A minibinder for a DUF6396 domain-containing protein

The target was a DUF6396 domain-containing protein from Pseudomonadota, or possibly one domain of it: MQISDRFDEAVKAYHQGTKNGNHLSAHILSYAFKAGKERGSNDFLDVETDEERARRYGIINTYLSDYEFMSPTVPDLDDIVPLPPAPLPEWDGKIAFQRWVEGNEPPKPSDELIKKLADKAGLDVKTGLPL

The starting design was an 82-residue minibinder: MTKREAFEIIEEYLPESEEAWEEFLEEKLEEVGAEGLLEILLYAYEYLLEEYKKTKDKKDKAKIKMETVIVNESIEEVAEEQ

Folding the sequences together gives this model.
């Protein structure tokens, strides 16, 4: 295995770690894309410097770190910051988890299910509470 | 039973592991039956929904939303087994 192959594998592993919700993986890639080819850097992973990729991984690190207690993942990562040589798509600054956090009220049991249970148990169909 | 009382019954098990939650559901199902368990879960769901609407802090709100999802999924599972 070439030394360059080890860096390629490390970048892929950190990318997958980010998908799995490991915020430190996102942090590492953010700094690696800032460091680029600067061989003396502790952040060196032999990638081309890319400030926008660094920025995106940094934002993702922040979301994952802030919500670590919920163990969020980033299944949409490749729609946001695909690995080189893929070009960067347009991005609105949000991951799917954040859209869920900011989105609608929690789901409720289906009206059909609530109706069945209310009829059997004497619960209020509208609220799910006992009559 | 009040919504708060119902939430207090489940509160200890919600932040625990998935295993602790499932064990609680199985034990409570045996103790009070499906209708009793569904009553507890539906009252707790309504309590959580009210807390979600009142809560301003984003992280607290997200936690309550997650708990509400867990309770709702459990309601559906218990109901399907009937």
């Amino acid at each position: 295995m070439q030394i360059s192959d080890r860096f390629d594998e490390a970048v892929k592993a950190y990318h997958q770690g980010t998908k799995n919700g490991n915020h430190l993986s996102a942090h590492i890639l953010s700094y690696a894309f800032k460091a680029g080819k600067e061989r003396g850097s502790n952040d060196f992973l032999d990638v081309e410097t890319d400030e926008e990729r660094a920025r995106r991984y940094g934002i993702i690190n922040t979301y994952l770190s802030d919500y670590e207690f919920m163990s969020p993942t980033v299944p949409d990562l490749d729609d946001i910051v695909p690995l080189p040589p893929a070009p960067l798509p347009e991005w609105d600054g949000k991951i799917a988890f954040q859209r869920w956090v900011e989105g609608n009220e929690p789901p409720k049991p289906s009206d059909e299910l609530i109706k069945k249970l209310a009829d059997k148990a004497g619960l209020d169909v509208k609220t799910g509470l006992p009559l | 039973m009040t919504k708060r009382e119902a939430f207090e019954i489940i509160e200890e098990y919600l932040p625990e592991s998935e295993e602790a939650w499932e064990e609680f559901l199985e034990e409570k199902l045996e103790e009070v039956g499906a209708e009793g368990l569904l009553e507890i879960l539906l009252y707790a769901y309504e309590y959580l929904l009210e807390e979600y609407k009142k809560t301003k802090d984003k992280k607290d709100k997200a936690k309550i939303k997650m708990e509400t999802v867990i309770v709702n999924e459990s309601i559906e599972e218990v109901a399907e087994e009937q």

The site comprised a helical patch of the target (D66, Y67, F69 and M70), a helix end (W100 to E102), a proline-rich loop (G103 to P109) and a further helix bearing L113 and L117. Binder helix 3 lay against the loop, while binder helix 4 ran from the patch along the loop to target L113. All structures and binding effects described here were computed, and none was tested by experiment. Each candidate was made from the current lead, initially the starting design.

1. Y43F/Y45L performed about as well as the starting design in silico and was not kept. In binder helix 3, Y43 had rested on target L129, whereas F43 rested on P130. Binder Y45 had hydrogen-bonded to the backbone of target P107 and touched K108 and P109, but leucine retained only the P109 contact. That hydrogen bond therefore appeared dispensable in this setting.

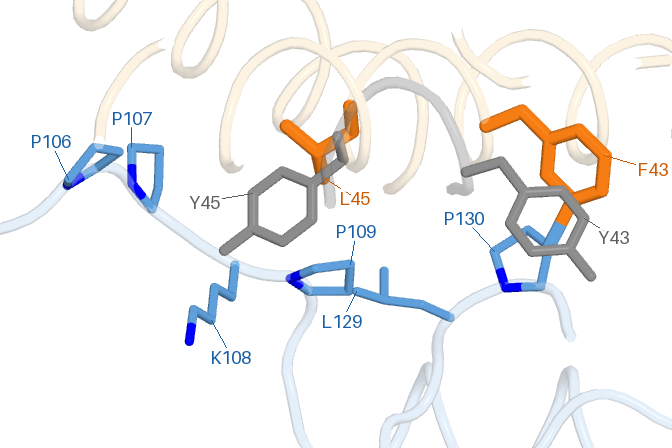
Binder Y43F and Y45L beside target P106 to P109, L129 and P130, with old side chains gray, new ones orange and target residues blue. These views use one predicted model apiece and draw its polar contacts as dashes; only those that persist from model to model count as bonds in the text.

2. K59W/A62L/K65E was a far poorer predicted binder. In the lead's helix 4, K59 hydrogen-bonded to the backbone of target D66, and A62 fitted against target Y67, M70 and V101. Binder K65 bonded to the backbone of target W100 and N104. The candidate could not be placed reliably on the target. Lost lysine bonds or crowding at the small alanine were plausible causes, but they could not be separated.

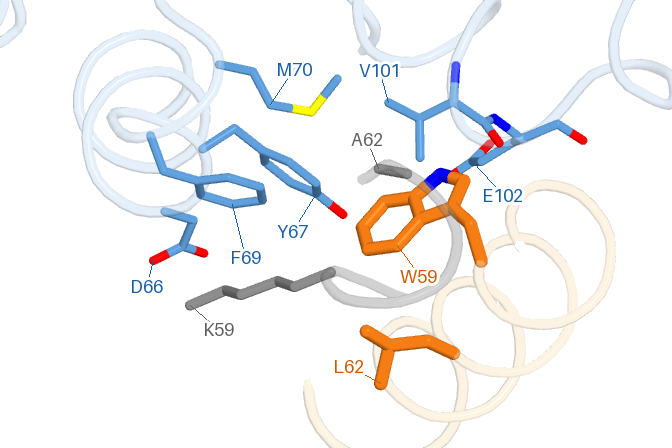
Binder K59W and A62L, laid onto the earlier pose, beside target D66, Y67, F69, M70 and V101.

3. K59E/M66E underperformed by a wide margin in silico. Binder K59 had lain across target D66, Y67 and F69, and binder M66 against target M70. No dependable arrangement emerged with the glutamates. Carboxylates probably suited this partly nonpolar, partly acidic patch poorly, although neither substitution was tested alone.

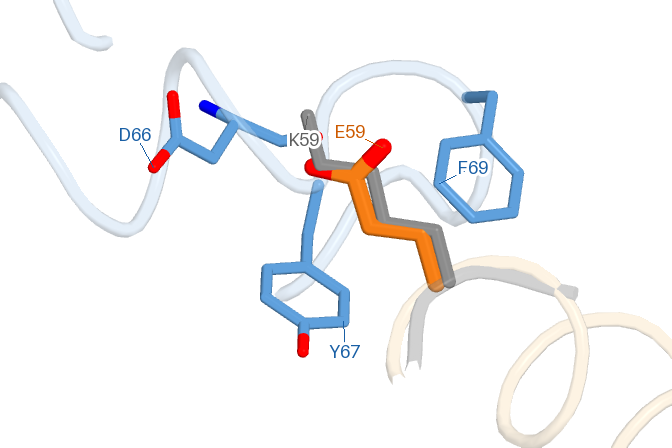
Binder K59E beside target D66, Y67 and F69.

4. K53R/I75T gave a much poorer predicted binder. Binder K53, in helix 3, had only grazed target E105, while binder I75, in helix 4, had sat against target P109. The candidate's position on the target was uncertain. A smaller, polar threonine may have covered the proline ring less well, but this pair alone could not establish the cause.

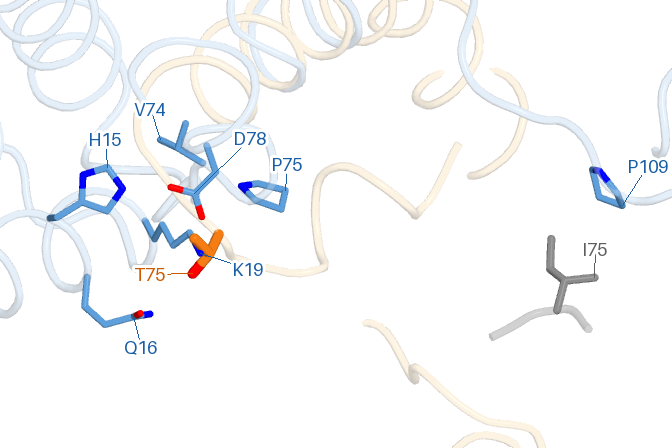
Binder I75T, laid onto the earlier pose, with target residues including V74, P75 and P109.

5. K65V underperformed severely in silico. The binder lysine had lain against target W100 and P106 while hydrogen-bonding to the backbone of W100 and N104, and with valine no convincing complex was obtained. A short, branched side chain without a donor presumably could replace neither the lysine's reach nor its bonds.

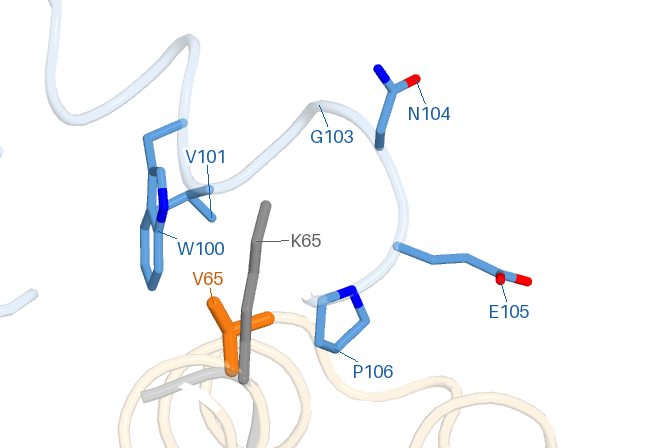
Binder K65V, laid onto the earlier pose, beside target W100, N104 and P106.

6. M66R outperformed the starting design in silico and became the current lead. The methionine in binder helix 4 had simply touched target M70. Arginine kept that contact and added a hydrogen bond to the same residue's backbone. The gain probably arose because its long stem preserved the packing while its tip supplied a donor.

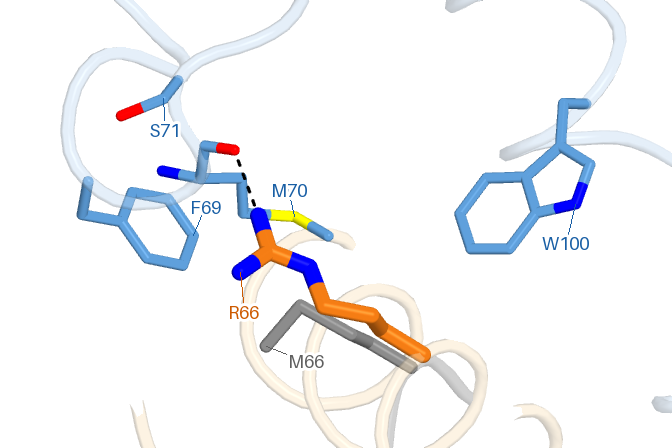
Binder M66R beside target F69, M70, S71 and W100.

7. L29E/K53R was a better predicted binder, and both substitutions were carried forward. Position 29, in binder helix 2, had no persistent target contact before or after. Binder R53, however, lay against target E105 and formed a salt bridge, where lysine had hardly reached. This was the likelier source of the gain, though an indirect effect of E29 remained possible. The result also cast suspicion on I75T in candidate 4.

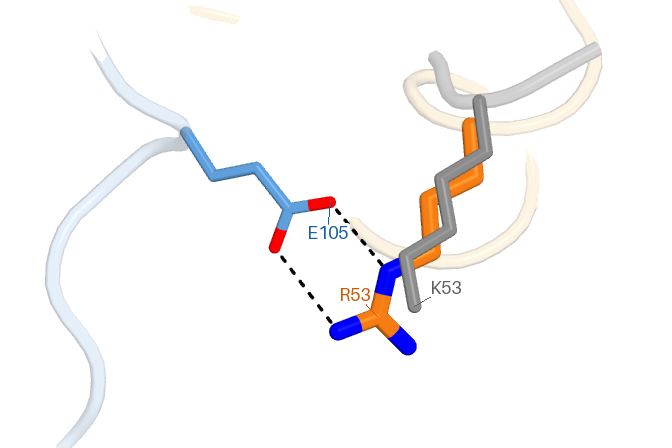
Binder K53R beside target E105.

8. Y52E/E76V fell far below the current lead as a predicted binder. In binder helix 3, Y52 had covered target E105 and P106, while E76 in binder helix 4 had only brushed target K108 to S110. The candidate found no well-defined placement. Exchanging an aromatic ring for a negative charge beside target E105 seemed the more damaging step, although it was not isolated.

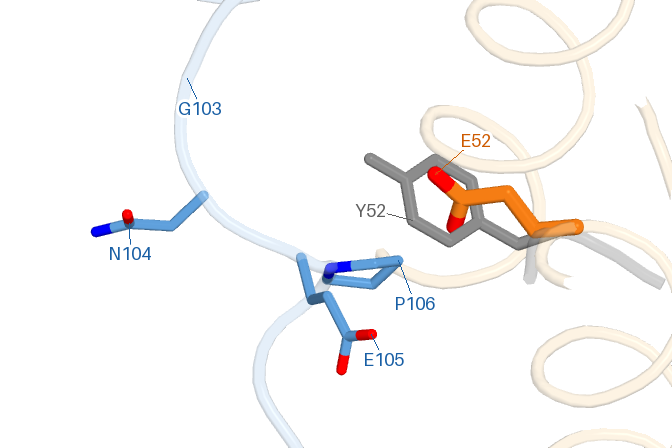
Binder Y52E, laid onto the earlier pose, beside target G103 to P106.

9. L49M left predicted binding essentially unchanged and was set aside. Leucine in binder helix 3 had touched target P106, and methionine reached E105 as well. Meanwhile binder V69 lost its contact with target P107, so the changes may have offset each other.

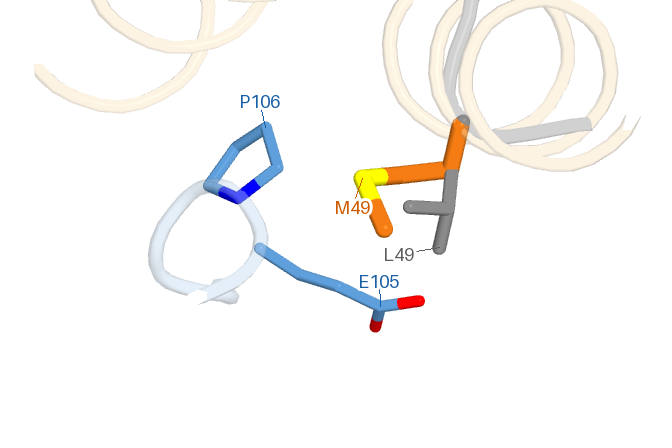
Binder L49M beside target E105 and P106.

10. Y45H/V69I/N72F outperformed the current lead in silico and replaced it. Binder H45 preserved the hydrogen bond to the backbone of target P107 but no longer packed against that residue. In binder helix 4, I69 met target W100 and P106, whereas valine had met P107. Binder F72 covered target P107 in addition to K108 and P109, which asparagine had already touched. Elsewhere, binder L49 gained target K108, and binder R53 lost its packing against target E105 while retaining the salt bridge. Fuller nonpolar coverage of the loop was a reasonable explanation, with the credit belonging to the group.

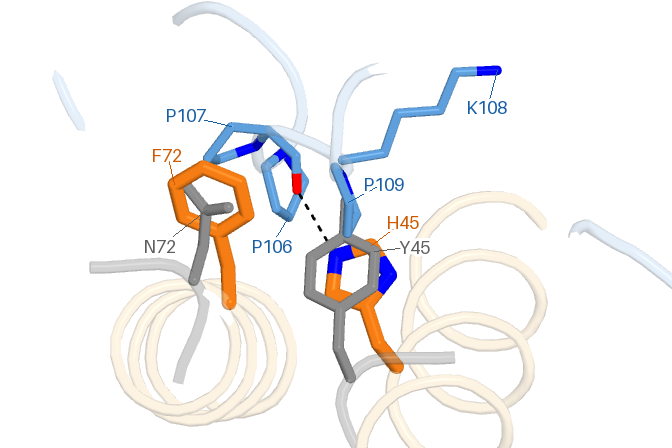
Binder Y45H and N72F beside target P106 to P109.

11. I75L matched the current lead in silico and was not adopted. Both isomers rested on target P109, suggesting that this contact tolerated a change in branching when size and nonpolar character were preserved.

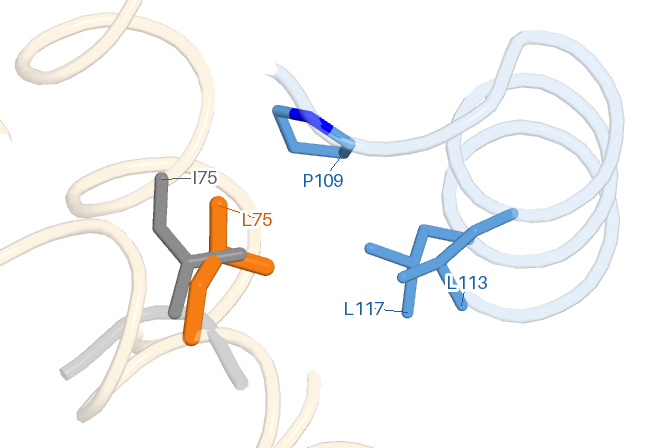
Binder I75L beside target P109, L113 and L117.

12. Y52D was a far poorer predicted binder. With the binder tyrosine removed from target E105 and P106, the complex could not be modeled with confidence. Aspartate offered little surface to the proline and may have been repelled by the glutamate. This reading also fitted candidate 8, but loss of the ring and addition of charge were not distinguished.

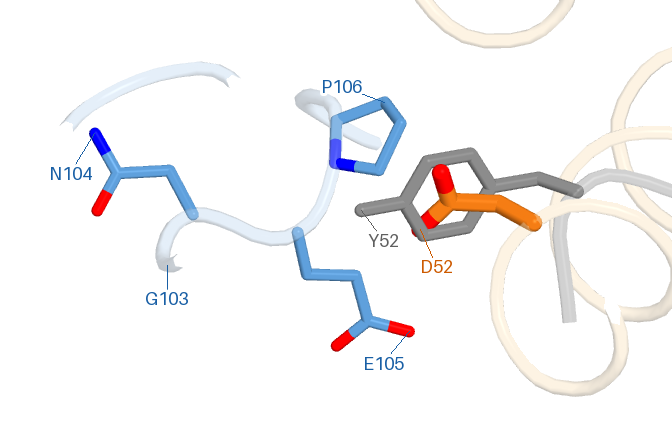
Binder Y52D beside target G103 to P106.

13. E46L/K58Y/I75M underperformed heavily in silico. In binder helix 3, E46 had skimmed target T127, whereas L46 lay on P109. In binder helix 4, K58 had made glancing contact with target Y67, V101 and E102, and tyrosine settled against Y67. Binder M75 kept target P109 and added L113. Binder L42 and Y43 also gained target I114 and L123, respectively. These added contacts did not explain the decline.

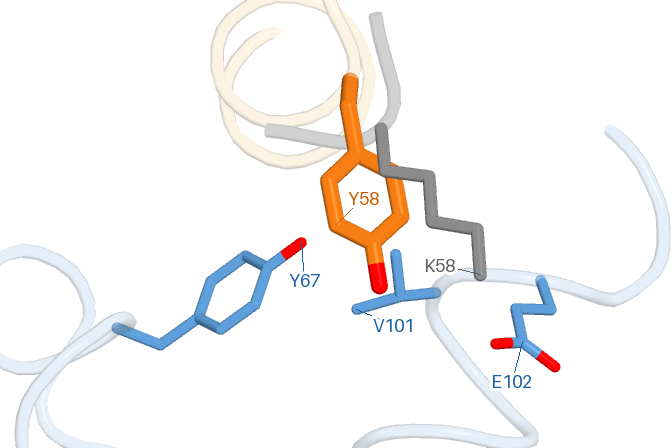
Binder K58Y beside target Y67, V101 and E102.

14. P15N made no appreciable difference to predicted binding, and the lead kept its proline. Neither residue at this binder loop position made lasting contact with the target, consistent with the neutral result.

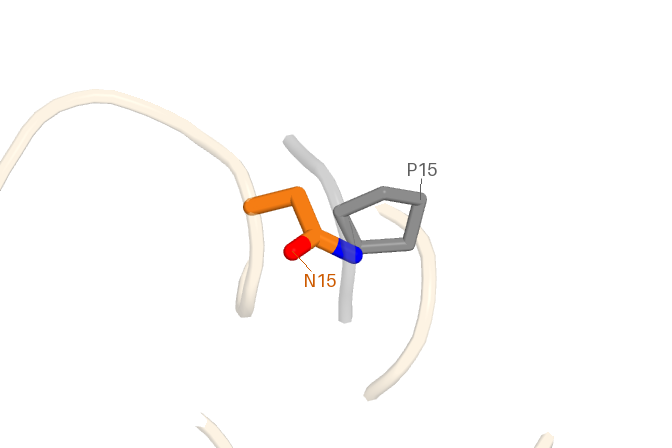
Binder P15N, with no target residue near enough to be drawn.

15. K63L was an equivalent predicted binder and was not retained. Lysine in binder helix 4 had leaned on target F69, while leucine only grazed F69 and M70. The lysine's contact apparently contributed little.

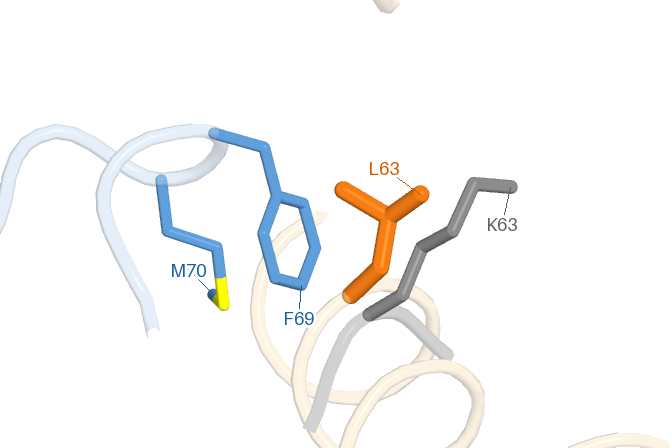
Binder K63L beside target F69 and M70.

16. H45K/F72K greatly underperformed the current lead in silico. Binder H45 and F72 had together held target P107 to P109. The candidate adopted a different pose, in which binder K45 hydrogen-bonded to the backbone of target L131 and binder K72 touched target M70. Flexible cations were probably poor replacements for rings beside the target's prolines and positively charged K108, though neither substitution could be blamed individually.

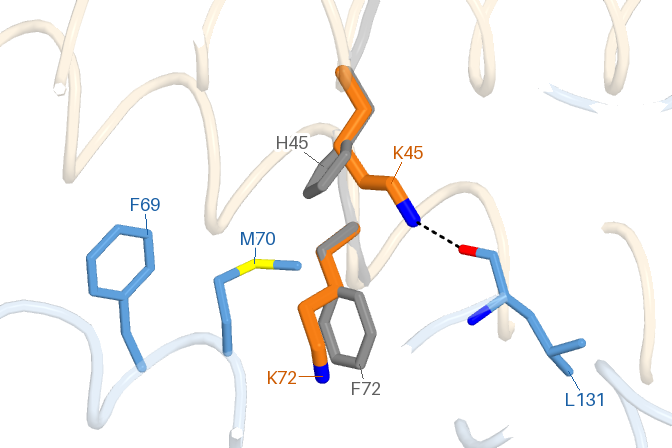
Binder H45K and F72K with target F69, M70 and L131, the earlier binder laid onto the candidate's pose.

17. K65L yielded a much poorer predicted binder. Leucine touched target V101 and P106 but could not form the lysine's hydrogen bonds to the backbone of W100 and N104. Binder A62 lost target M70 and V101, and binder L38 lost target L117. Binder Y52 gained a bond to the backbone of target N104, while binder K58 met target E102 but also approached the like charge of target K94. Together with K65V, this suggested that nonpolar packing could not stand in for the lysine's amino group.

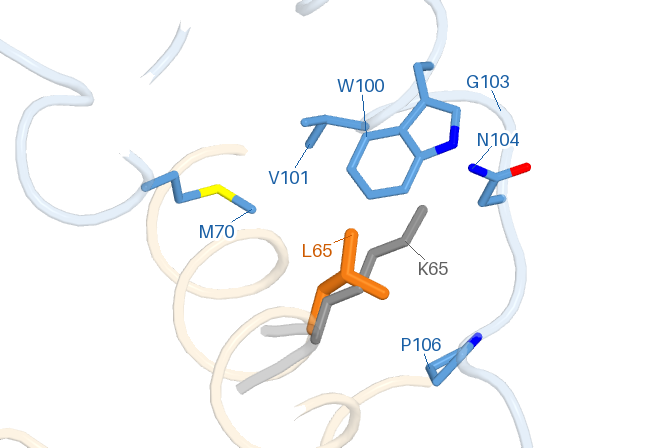
Binder K65L beside target W100, V101, N104 and P106.

The best design overall was candidate 10, a far better predicted binder than the starting design, with a confidently modeled interface. It carried L29E/Y45H/K53R/M66R/V69I/N72F.

Its sequence was: MTKREAFEIIEEYLPESEEAWEEFLEEKEEEVGAEGLLEILLYAHEYLLEEYRKTKDKKDKAKIKRETIIVFESIEEVAEEQ

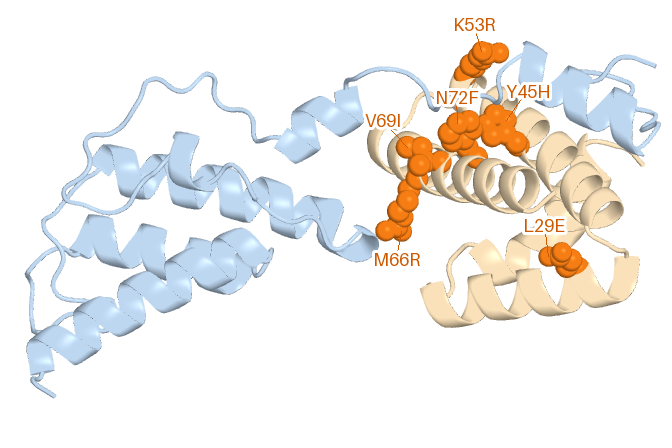
The final complex, with the target pale blue, the binder pale orange and side chains that differ from the start as orange spheres.

The predictions favored a binder that offered hydrogen-bond donors to the target's exposed backbone and covered its proline-rich loop. Single substitutions gave the clearest support for three binder residues: lysine at 65 to reach the backbone of target W100 and N104, tyrosine at 52 against target E105 and P106, and arginine at 66 for the backbone of target M70. Grouped substitutions supported binder R53 opposite target E105, and binder H45, I69 and F72 along target W100 and P106 to P109. Binder K59 and the small A62 remained at the helical patch, although their individual importance was unresolved. Leucine or methionine served at binder position 49, and isoleucine or leucine at 75.

The predictions disfavored aliphatic replacements for binder K65 and acidic residues at binder position 52, as well as paired glutamates at 59 and 66 and paired lysines at 45 and 72. Added nonpolar contact did not by itself ensure better predicted binding.